Client: The target is a bacterial ribonuclease H, with this sequence: MKHVVIHTDGACLGNPGPGGIGVVLAYGKHRRTLSESHPHTTNNRMELLAAIRGLELLKEPCSVELVTDSRYLANAINKGWLESWKRRNWKRPSSKGGIIKNQDLWKRLDALLRIHKVSFRWVEGHSGHRWNEECDRLATTAAEAAKNGAALDTL

The starting binder is a nanobody: QVQLQESGGGLVQAGGSLRLSCTASGRTFSLYTMGWFRQAPGKDREFVAAIDSDDGSTDNAGSVKGRFTISRDNAKNTVYLQMNSLKPEDTAVYYCAAFENINNLAEEDVVYWGQGTQVTVSS

Predicted complex (target, then binder):
């Protein structure tokens, strides 16, 4: 099984607002990047989507270290929250009466976690990690591009 | 580290209103889902309401839905609980709480607690 390191970051200008994702995939000497713009989204959706899209770059089952600065994402896995939501059939406790927020993306992530052996590593944002900073730049640039596209539409 | 301080508790007549505030110090307030629990004498601490860090979406316990409104002001690092149509059964110590994810609002999911403020609703 190949071992791959995937760095991901999401960005959103306003929350909700224009957003983007950045992904850097590393395997040996090989590097691959991915960036996407999303015109109306949230920061947590972009963090989730960056992880999903990063894993979707893989062409076969891999052992993956997924590096993120999102506690929203990392703790959902590392504290067993995703598994708990699955056991509860994607419902919050009855006192809240609600559905799991961002369930569409969590289900997509879960499907990928069944294919790949993924470990999530949380890192502090802006900590000087080269690939995390590259992901932030990719995500921020994509978010700005989404914002500028919307502004041009109003001329 | 986040430190949470509640205010605005007190004595109020049934049918009345009260607004609780919780101010955060230290780390960035805007990263956290914020919420409130309450504990009546002799009862377990129970969830009241929460507001997401992301888009300001809210969740309310069924017992307070329609009567209590949670809001936040990120510029002041403050979360509010507006309590209307108060009933004697709302009498409790109210605790401010910080969470990492709006999907996990159990007591054990709280990462920072306030010290609590007493709300007493008289008949």
């Amino acid at each position: 099984m190949k071992h791959v390191v995937i760095h991901t970051d999401g960005a959103c200008l306003g929350n909700p607002g224009p957003g983007g994702i950045g992904v850097v995939l590393a395997y040996g000497k090989h590097r691959r990047t991915l960036s996407e713009s999303h015109p109306h989204t949230t920061n947590n959706r972009m963090e989730l989507l960056a992880a999903i899209r990063g894993l979707e770059l893989l062409k076969e089952p891999c052992s993956v270290e997924l590096v993120t600065d999102s506690r929203y994402l990392a703790n959902a896995i590392n504290k067993g929250w995703l598994e708990s939501w699955k056991r509860r059939n994607w419902k919050r406790p009855s006192s809240k009466g609600g559905i799991i927020k961002n369930q569409d993306l969590w289900k997509r992530l879960d499907a990928l976690l069944r294919i790949h052996k993924v470990s999530f590593r949380w890192v502090e944002g802006h900590s000087g990690h080269r690939w995390n900073e590259e992901c932030d730049r990719l995500a921020t640039t994509a978010a700005e591009a989404a914002k500028n596209g919307a502004a041009l539409d109003t001329l | 580290q986040v430190q949470l301080q509640e205010s605005g508790g007190g004595l109020v007549q049934a049918g009345g209103s009260l607004r609780l505030s919780c101010t955060a110090s230290g780390r960035t307030f805007s990263l956290y889902t914020m919420g409130w629990f309450r504990q009546a004498p002799g009862k377990d601490r129970e969830f009241v309401a929460a507001i997401d860090s992301d888009d300001g979406s809210t969740d309310n316990a069924g017992s307070v839905k329609g009567r209590f409104t949670i809001s936040r002001d990120n510029a002041k690092n403050t979360v509010y609980l507006q309590m209307n149509s108060l009933k004697p059964e709302d009498t409790a110590v109210y605790y401010c709480a910080a969470f990492e994810n709006i999907n996990n609002l159990a007591e054990e999911d709280v990462v920072y607690w306030g010290q609590g403020t007493q709300v007493t609703v008289s008949s």

Where do they meet?

Consultant: All structures and binding effects here are computed predictions, not measurements. Numbering runs sequentially along each chain, without an antibody scheme. The binder's CDR2 loop faces target N15, T42, N44, R92 and K101, a polar, positively charged patch. CDR3 also reaches K101 and lies against target helices bearing R71, Y72, W81 and W85.

Client: The first step is N103G in CDR3. The asparagine rests against target W85, I100 and K101 and hydrogen-bonds to the K101 backbone. Is the mutation harmful or helpful?

Consultant: Very harmful, by prediction. No reliable bound arrangement emerges. Glycine removes the side chain and loosens the backbone, so this asparagine probably helps anchor the loop.

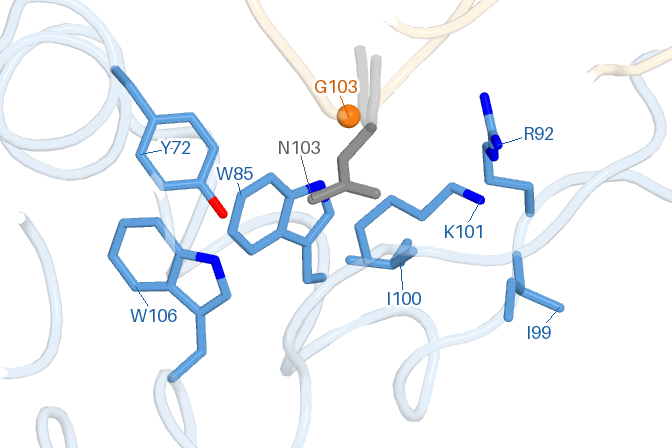
N103G near target W85, I100 and K101, with the old side chain gray, the new residue orange and target residues blue. Dashes in these pictures mark polar contacts in a single prediction; the text goes by what most predictions agree on, which may be fewer bonds.

Client: Back on the starting sequence, N101I/N103L replaces that asparagine and also binder N101, which touches target Y72, W81 and W85. What does that do to binding?

Consultant: Predicted binding becomes much weaker, again without a trustworthy pose. Hydrophobic side chains might seem suited to aromatic neighbors, but these cannot hydrogen-bond. Either mutation could be responsible.

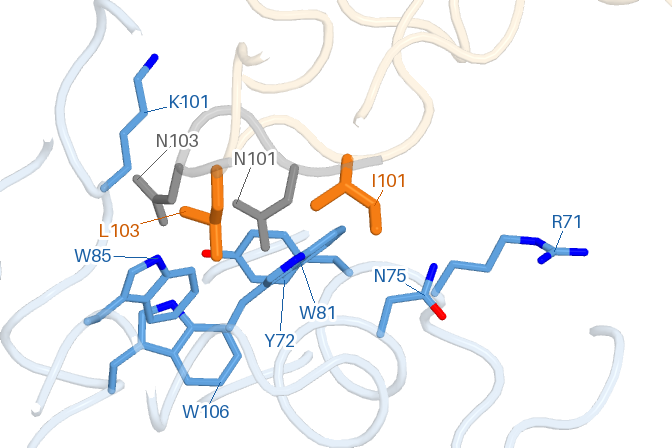
N101I/N103L amid target Y72, W81, W85 and K101.

Client: N101S/N104M changes N101 along with binder N104, which lies on target W81 and W85 and hydrogen-bonds to W85. Is this variant tighter or looser?

Consultant: Tighter in the prediction, so it becomes the parent sequence. Serine touches only W81, while methionine covers both tryptophans without the hydrogen bond. A flexible, nonpolar side chain plausibly suits those rings, though the credit belongs to the pair.

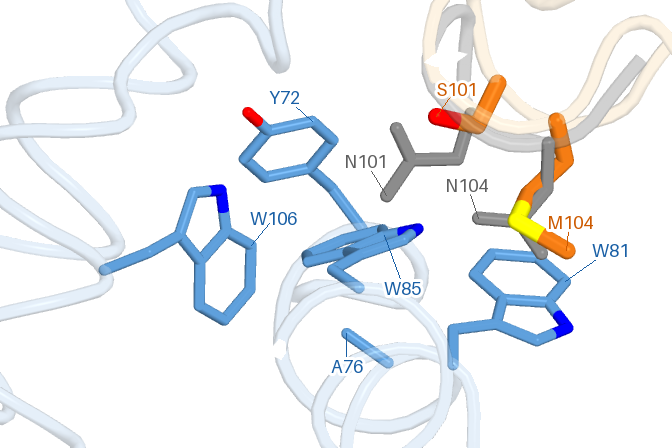
N101S/N104M beside target Y72, W81 and W85.

Client: In CDR2, D55 touches target T42 and forms a salt bridge with K101. Does D55Y reduce the binder's hold?

Consultant: Yes, the modelled hold is greatly reduced. Tyrosine lies against target N43 instead. Binder D52 also loses its bridge to K101, and D54 loses hydrogen bonds at target N15 and N44. Swapping a charge for a bulky ring seems to unsettle the whole loop.

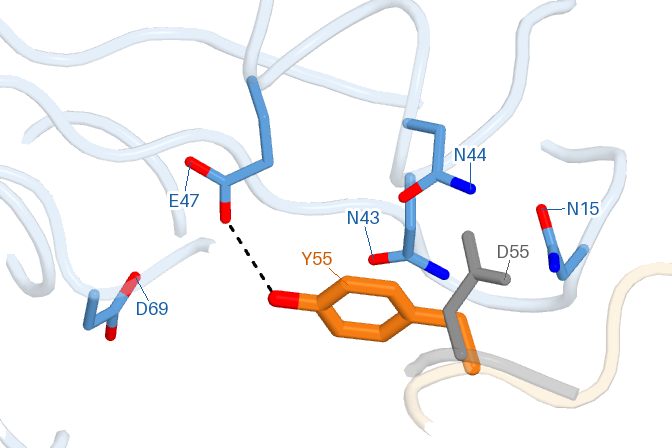
D55Y near target N15, N43 and N44, with the old binder superimposed on the new pose.

Client: Next is D54T/N103M. Binder D54 hydrogen-bonds to target N15, T42 and N44, and N103 still sits against W85, I100 and K101. Does this help or harm?

Consultant: It is predicted to do great harm, leaving no dependable pose. Both loops risk losing hydrogen bonds at once, so I cannot divide the blame.

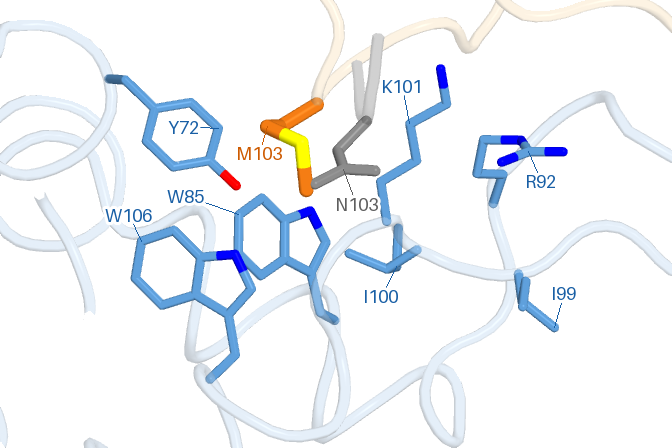
N103M among target W85, R92, I100 and K101.

Client: Binder E100, in CDR3, now forms a salt bridge with target K79 and touches W81. What follows from E100Y?

Consultant: Computed binding becomes stronger, and the parent sequence takes on Y100. The tyrosine lies against target R71, and binder S101 gains contact with Y72, while CDR2 trades some contacts. An aromatic face against arginine is a favorable pairing that may outweigh the lost salt bridge.

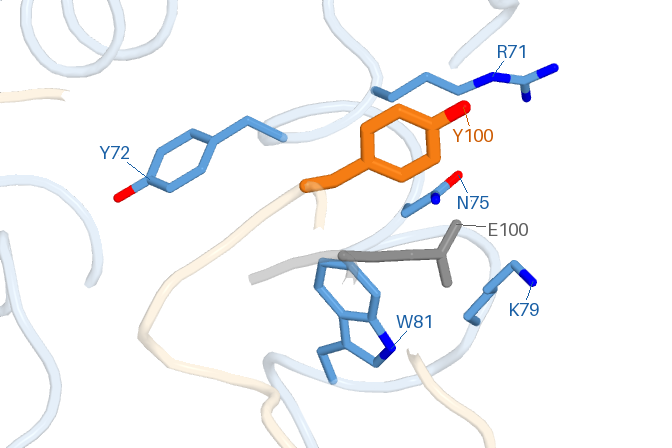
E100Y with target R71, Y72, N75, K79 and W81.

Client: With that serine touching target Y72, is S101A a tighter or looser binder than the parent sequence?

Consultant: Far looser, according to the prediction. Alanine still touches Y72, so the contacts don't explain it. The hydroxyl may help shape the loop, but that is a guess.

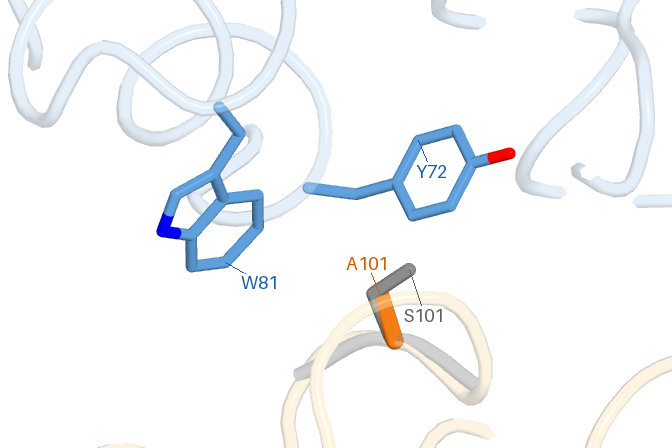
S101A next to target Y72 and W81.

Client: Consider D59S/D109E. Binder D59, in CDR2, has a salt bridge with target R92, while D109, in CDR3, only grazes W81. Does the hold suffer?

Consultant: Yes, the predicted hold is reduced. Serine hydrogen-bonds to the backbone of target K96, and glutamate bridges to K79 and both touches and hydrogen-bonds to W81. These gains may not repay losing the R92 bridge, although neither mutation appears alone.

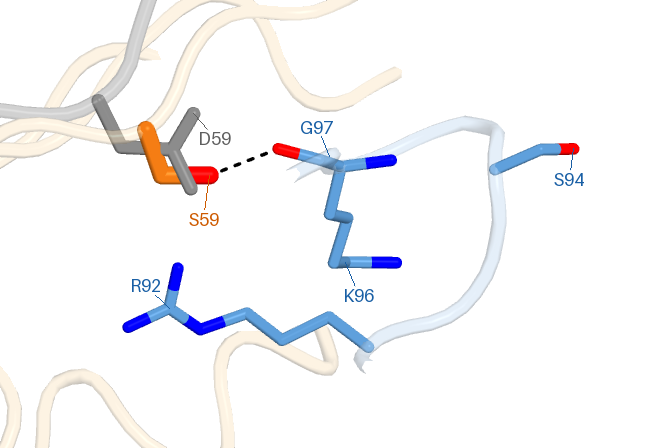
D59S near target R92, S94, K96 and G97.

Client: In S53L/E107P, binder S53 in CDR2 hydrogen-bonds through its backbone to target N15, and E107 in CDR3 has no lasting target contact. Is the pair harmful or helpful?

Consultant: Helpful, as modelled, and both mutations join the parent sequence. Leucine only brushes N15, and proline makes no stable contact. Binder D54, however, gives up its bond to N15 and gains hydrogen bonds to the backbone of target N43 and N44. The benefit may be indirect, through a reseated CDR2 or a stiffer CDR3.

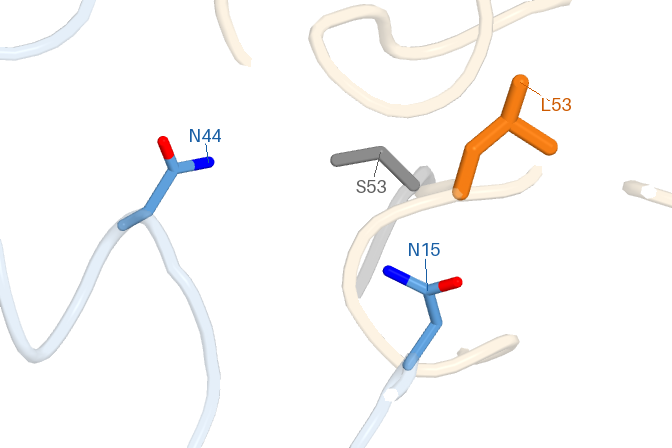
S53L beside target N15 and N44.

Client: Binder D52 pairs with target K101, and D59 with R92, both through salt bridges. What consequence does D52Y/D59W have?

Consultant: Binding is expected to become much weaker, and no credible complex forms. Large aromatics probably crowd this patch while leaving its positive charges without those partners.

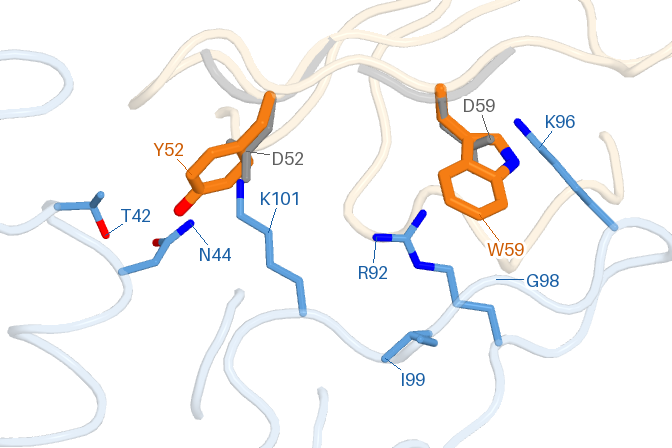
D52Y/D59W near target R92 and K101, with the variant superimposed on the earlier design's pose.

Client: D52I/D55P replaces both aspartates that bridge to target K101, and D55 also touches P16 and T42. Tighter or looser?

Consultant: Much looser by prediction, with no convincing placement on the target. The lysine's acidic partners are gone, which is the likely cause, though proline could also distort CDR2.

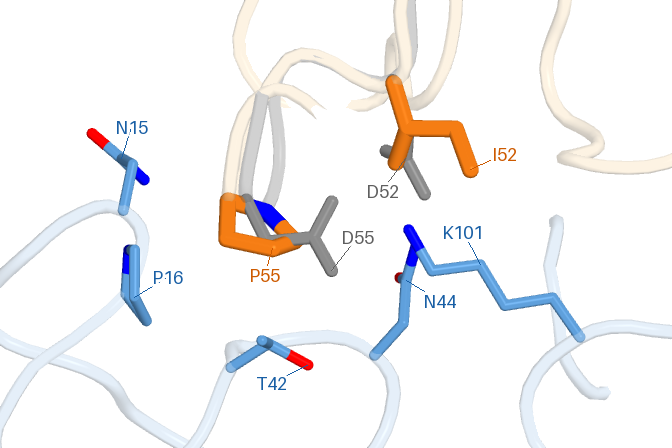
D52I/D55P near target P16, T42 and K101, with the variant overlaid on the earlier design's pose.

Client: Binder Y100 rests on target R71. Does Y100T lessen the hold?

Consultant: Yes, the computed hold is reduced. Threonine still touches R71 and adds a hydrogen bond to target N75, but binder S101 loses contact with W81. Tyrosine outperforms both glutamate and threonine here, suggesting that its broad ring matters more than an added polar bond.

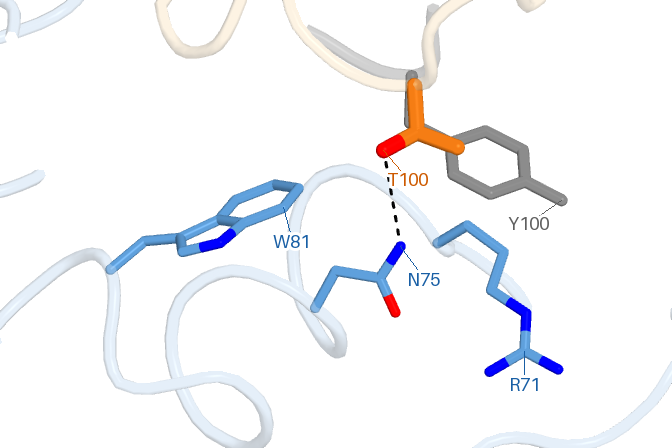
Y100T with target R71, N75 and W81.

Client: Y100E/S101Y removes that tyrosine from target R71 and puts one in place of the serine touching Y72 and W81. Is that helpful or harmful?

Consultant: Strongly harmful in the prediction, and the binding geometry becomes uncertain. Glutamate is tolerated at binder position 100 in earlier sequences, so I suspect crowding by the new tyrosine adds to the cost of reverting.

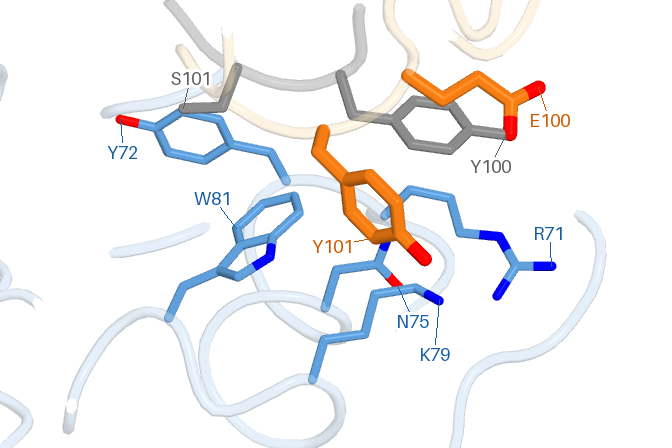
Y100E/S101Y near target R71, Y72 and W81, with the variant placed on the earlier design's pose.

Client: Binder G56, in CDR2, just skims target N15, as D109 does W81. How does G56D/D109S affect binding?

Consultant: Modelled binding becomes much weaker. The new aspartate finds no consistent partner, and serine settles against W81. Binder D54 regains a bond to N15 but loses hydrogen bonds to target T42 and N43. Glycine may allow a turn that positions D54, though the serine could contribute to the loss too.

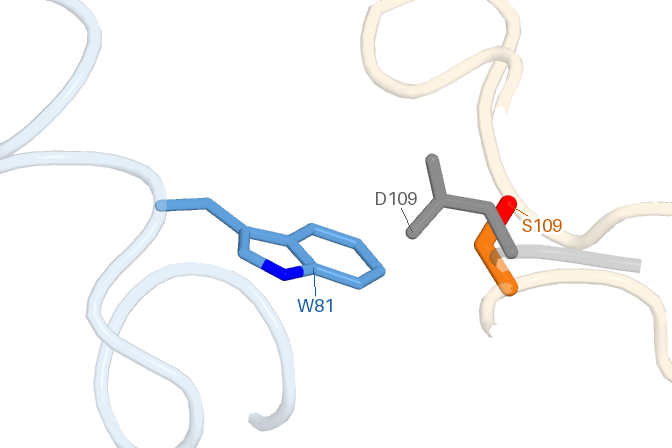
D109S beside target W81.

Client: D52G/M104Y changes an aspartate bridging to target K101 and the methionine lying on W81, W85 and P93. Is it tighter or looser than the parent sequence?

Consultant: It is predicted to be far looser, with no well-defined pose. Glycine cannot make the salt bridge, and a rigid ring may fit the tryptophans less well than methionine. Either could suffice.

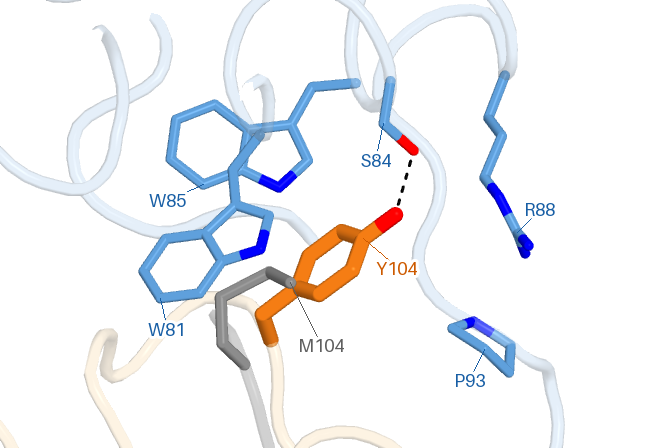
M104Y among target W81, W85, R88 and P93.

Client: In CDR1, S30 makes only glancing contact with target N15. Does S30R reduce the hold?

Consultant: No, the predicted hold is essentially unaffected, and the parent sequence stays. Arginine hydrogen-bonds to target N44 and forms a salt bridge with E47. But binder D54 lets go of N43, and binder N74 loses its bond to N15, so gains and losses may cancel.

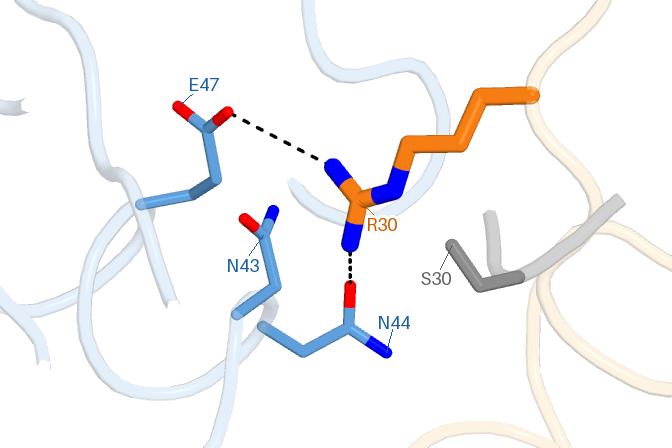
S30R near target N43, N44 and E47, with the old binder superimposed on the new pose.

Client: Which design comes out best overall?

Consultant: The one carrying S53L/E100Y/N101S/N104M/E107P, which is predicted to bind far better than the start, with a confidently modelled interface: QVQLQESGGGLVQAGGSLRLSCTASGRTFSLYTMGWFRQAPGKDREFVAAIDLDDGSTDNAGSVKGRFTISRDNAKNTVYLQMNSLKPEDTAVYYCAAFYSINMLAPEDVVYWGQGTQVTVSS

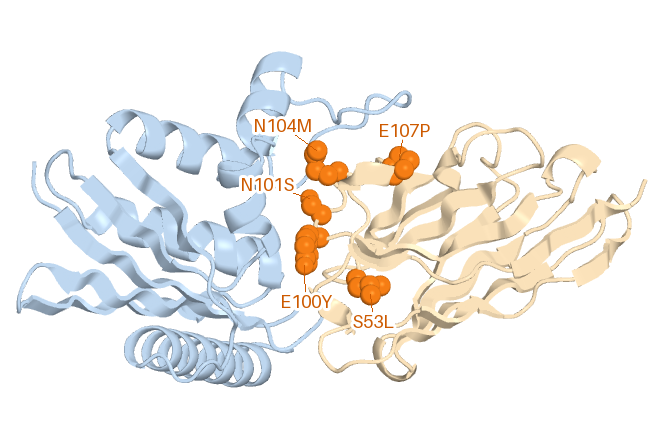
The whole final complex, with the target pale blue, the binder pale orange and side chains that differ from the start as orange spheres.

Client: So what does this target want from a binder?

Consultant: In CDR2, the predictions favor short acidic and polar side chains. Binder D52 and D55 pair with target K101, supported by a hydrogen bond from S57. D59 pairs with R92, and D54 hydrogen-bonds along target T42, N43 and N44.

In CDR3, they favor an aromatic ring at binder position 100 against target R71, a small polar serine at 101 beside Y72 and W81, and flexible, nonpolar methionine at 104 over W81, W85 and P93. Asparagine at 103 fits against W85 and hydrogen-bonds to R92 and the K101 backbone. L53 and P107 are favored as a pair, despite making little contact.

The predictions argue against replacing the CDR2 aspartates, changing N103, or putting alanine or bulky residues at binder position 101, though much of that evidence comes from paired mutations. They also discourage adding peripheral salt bridges at the expense of the contacts already in place.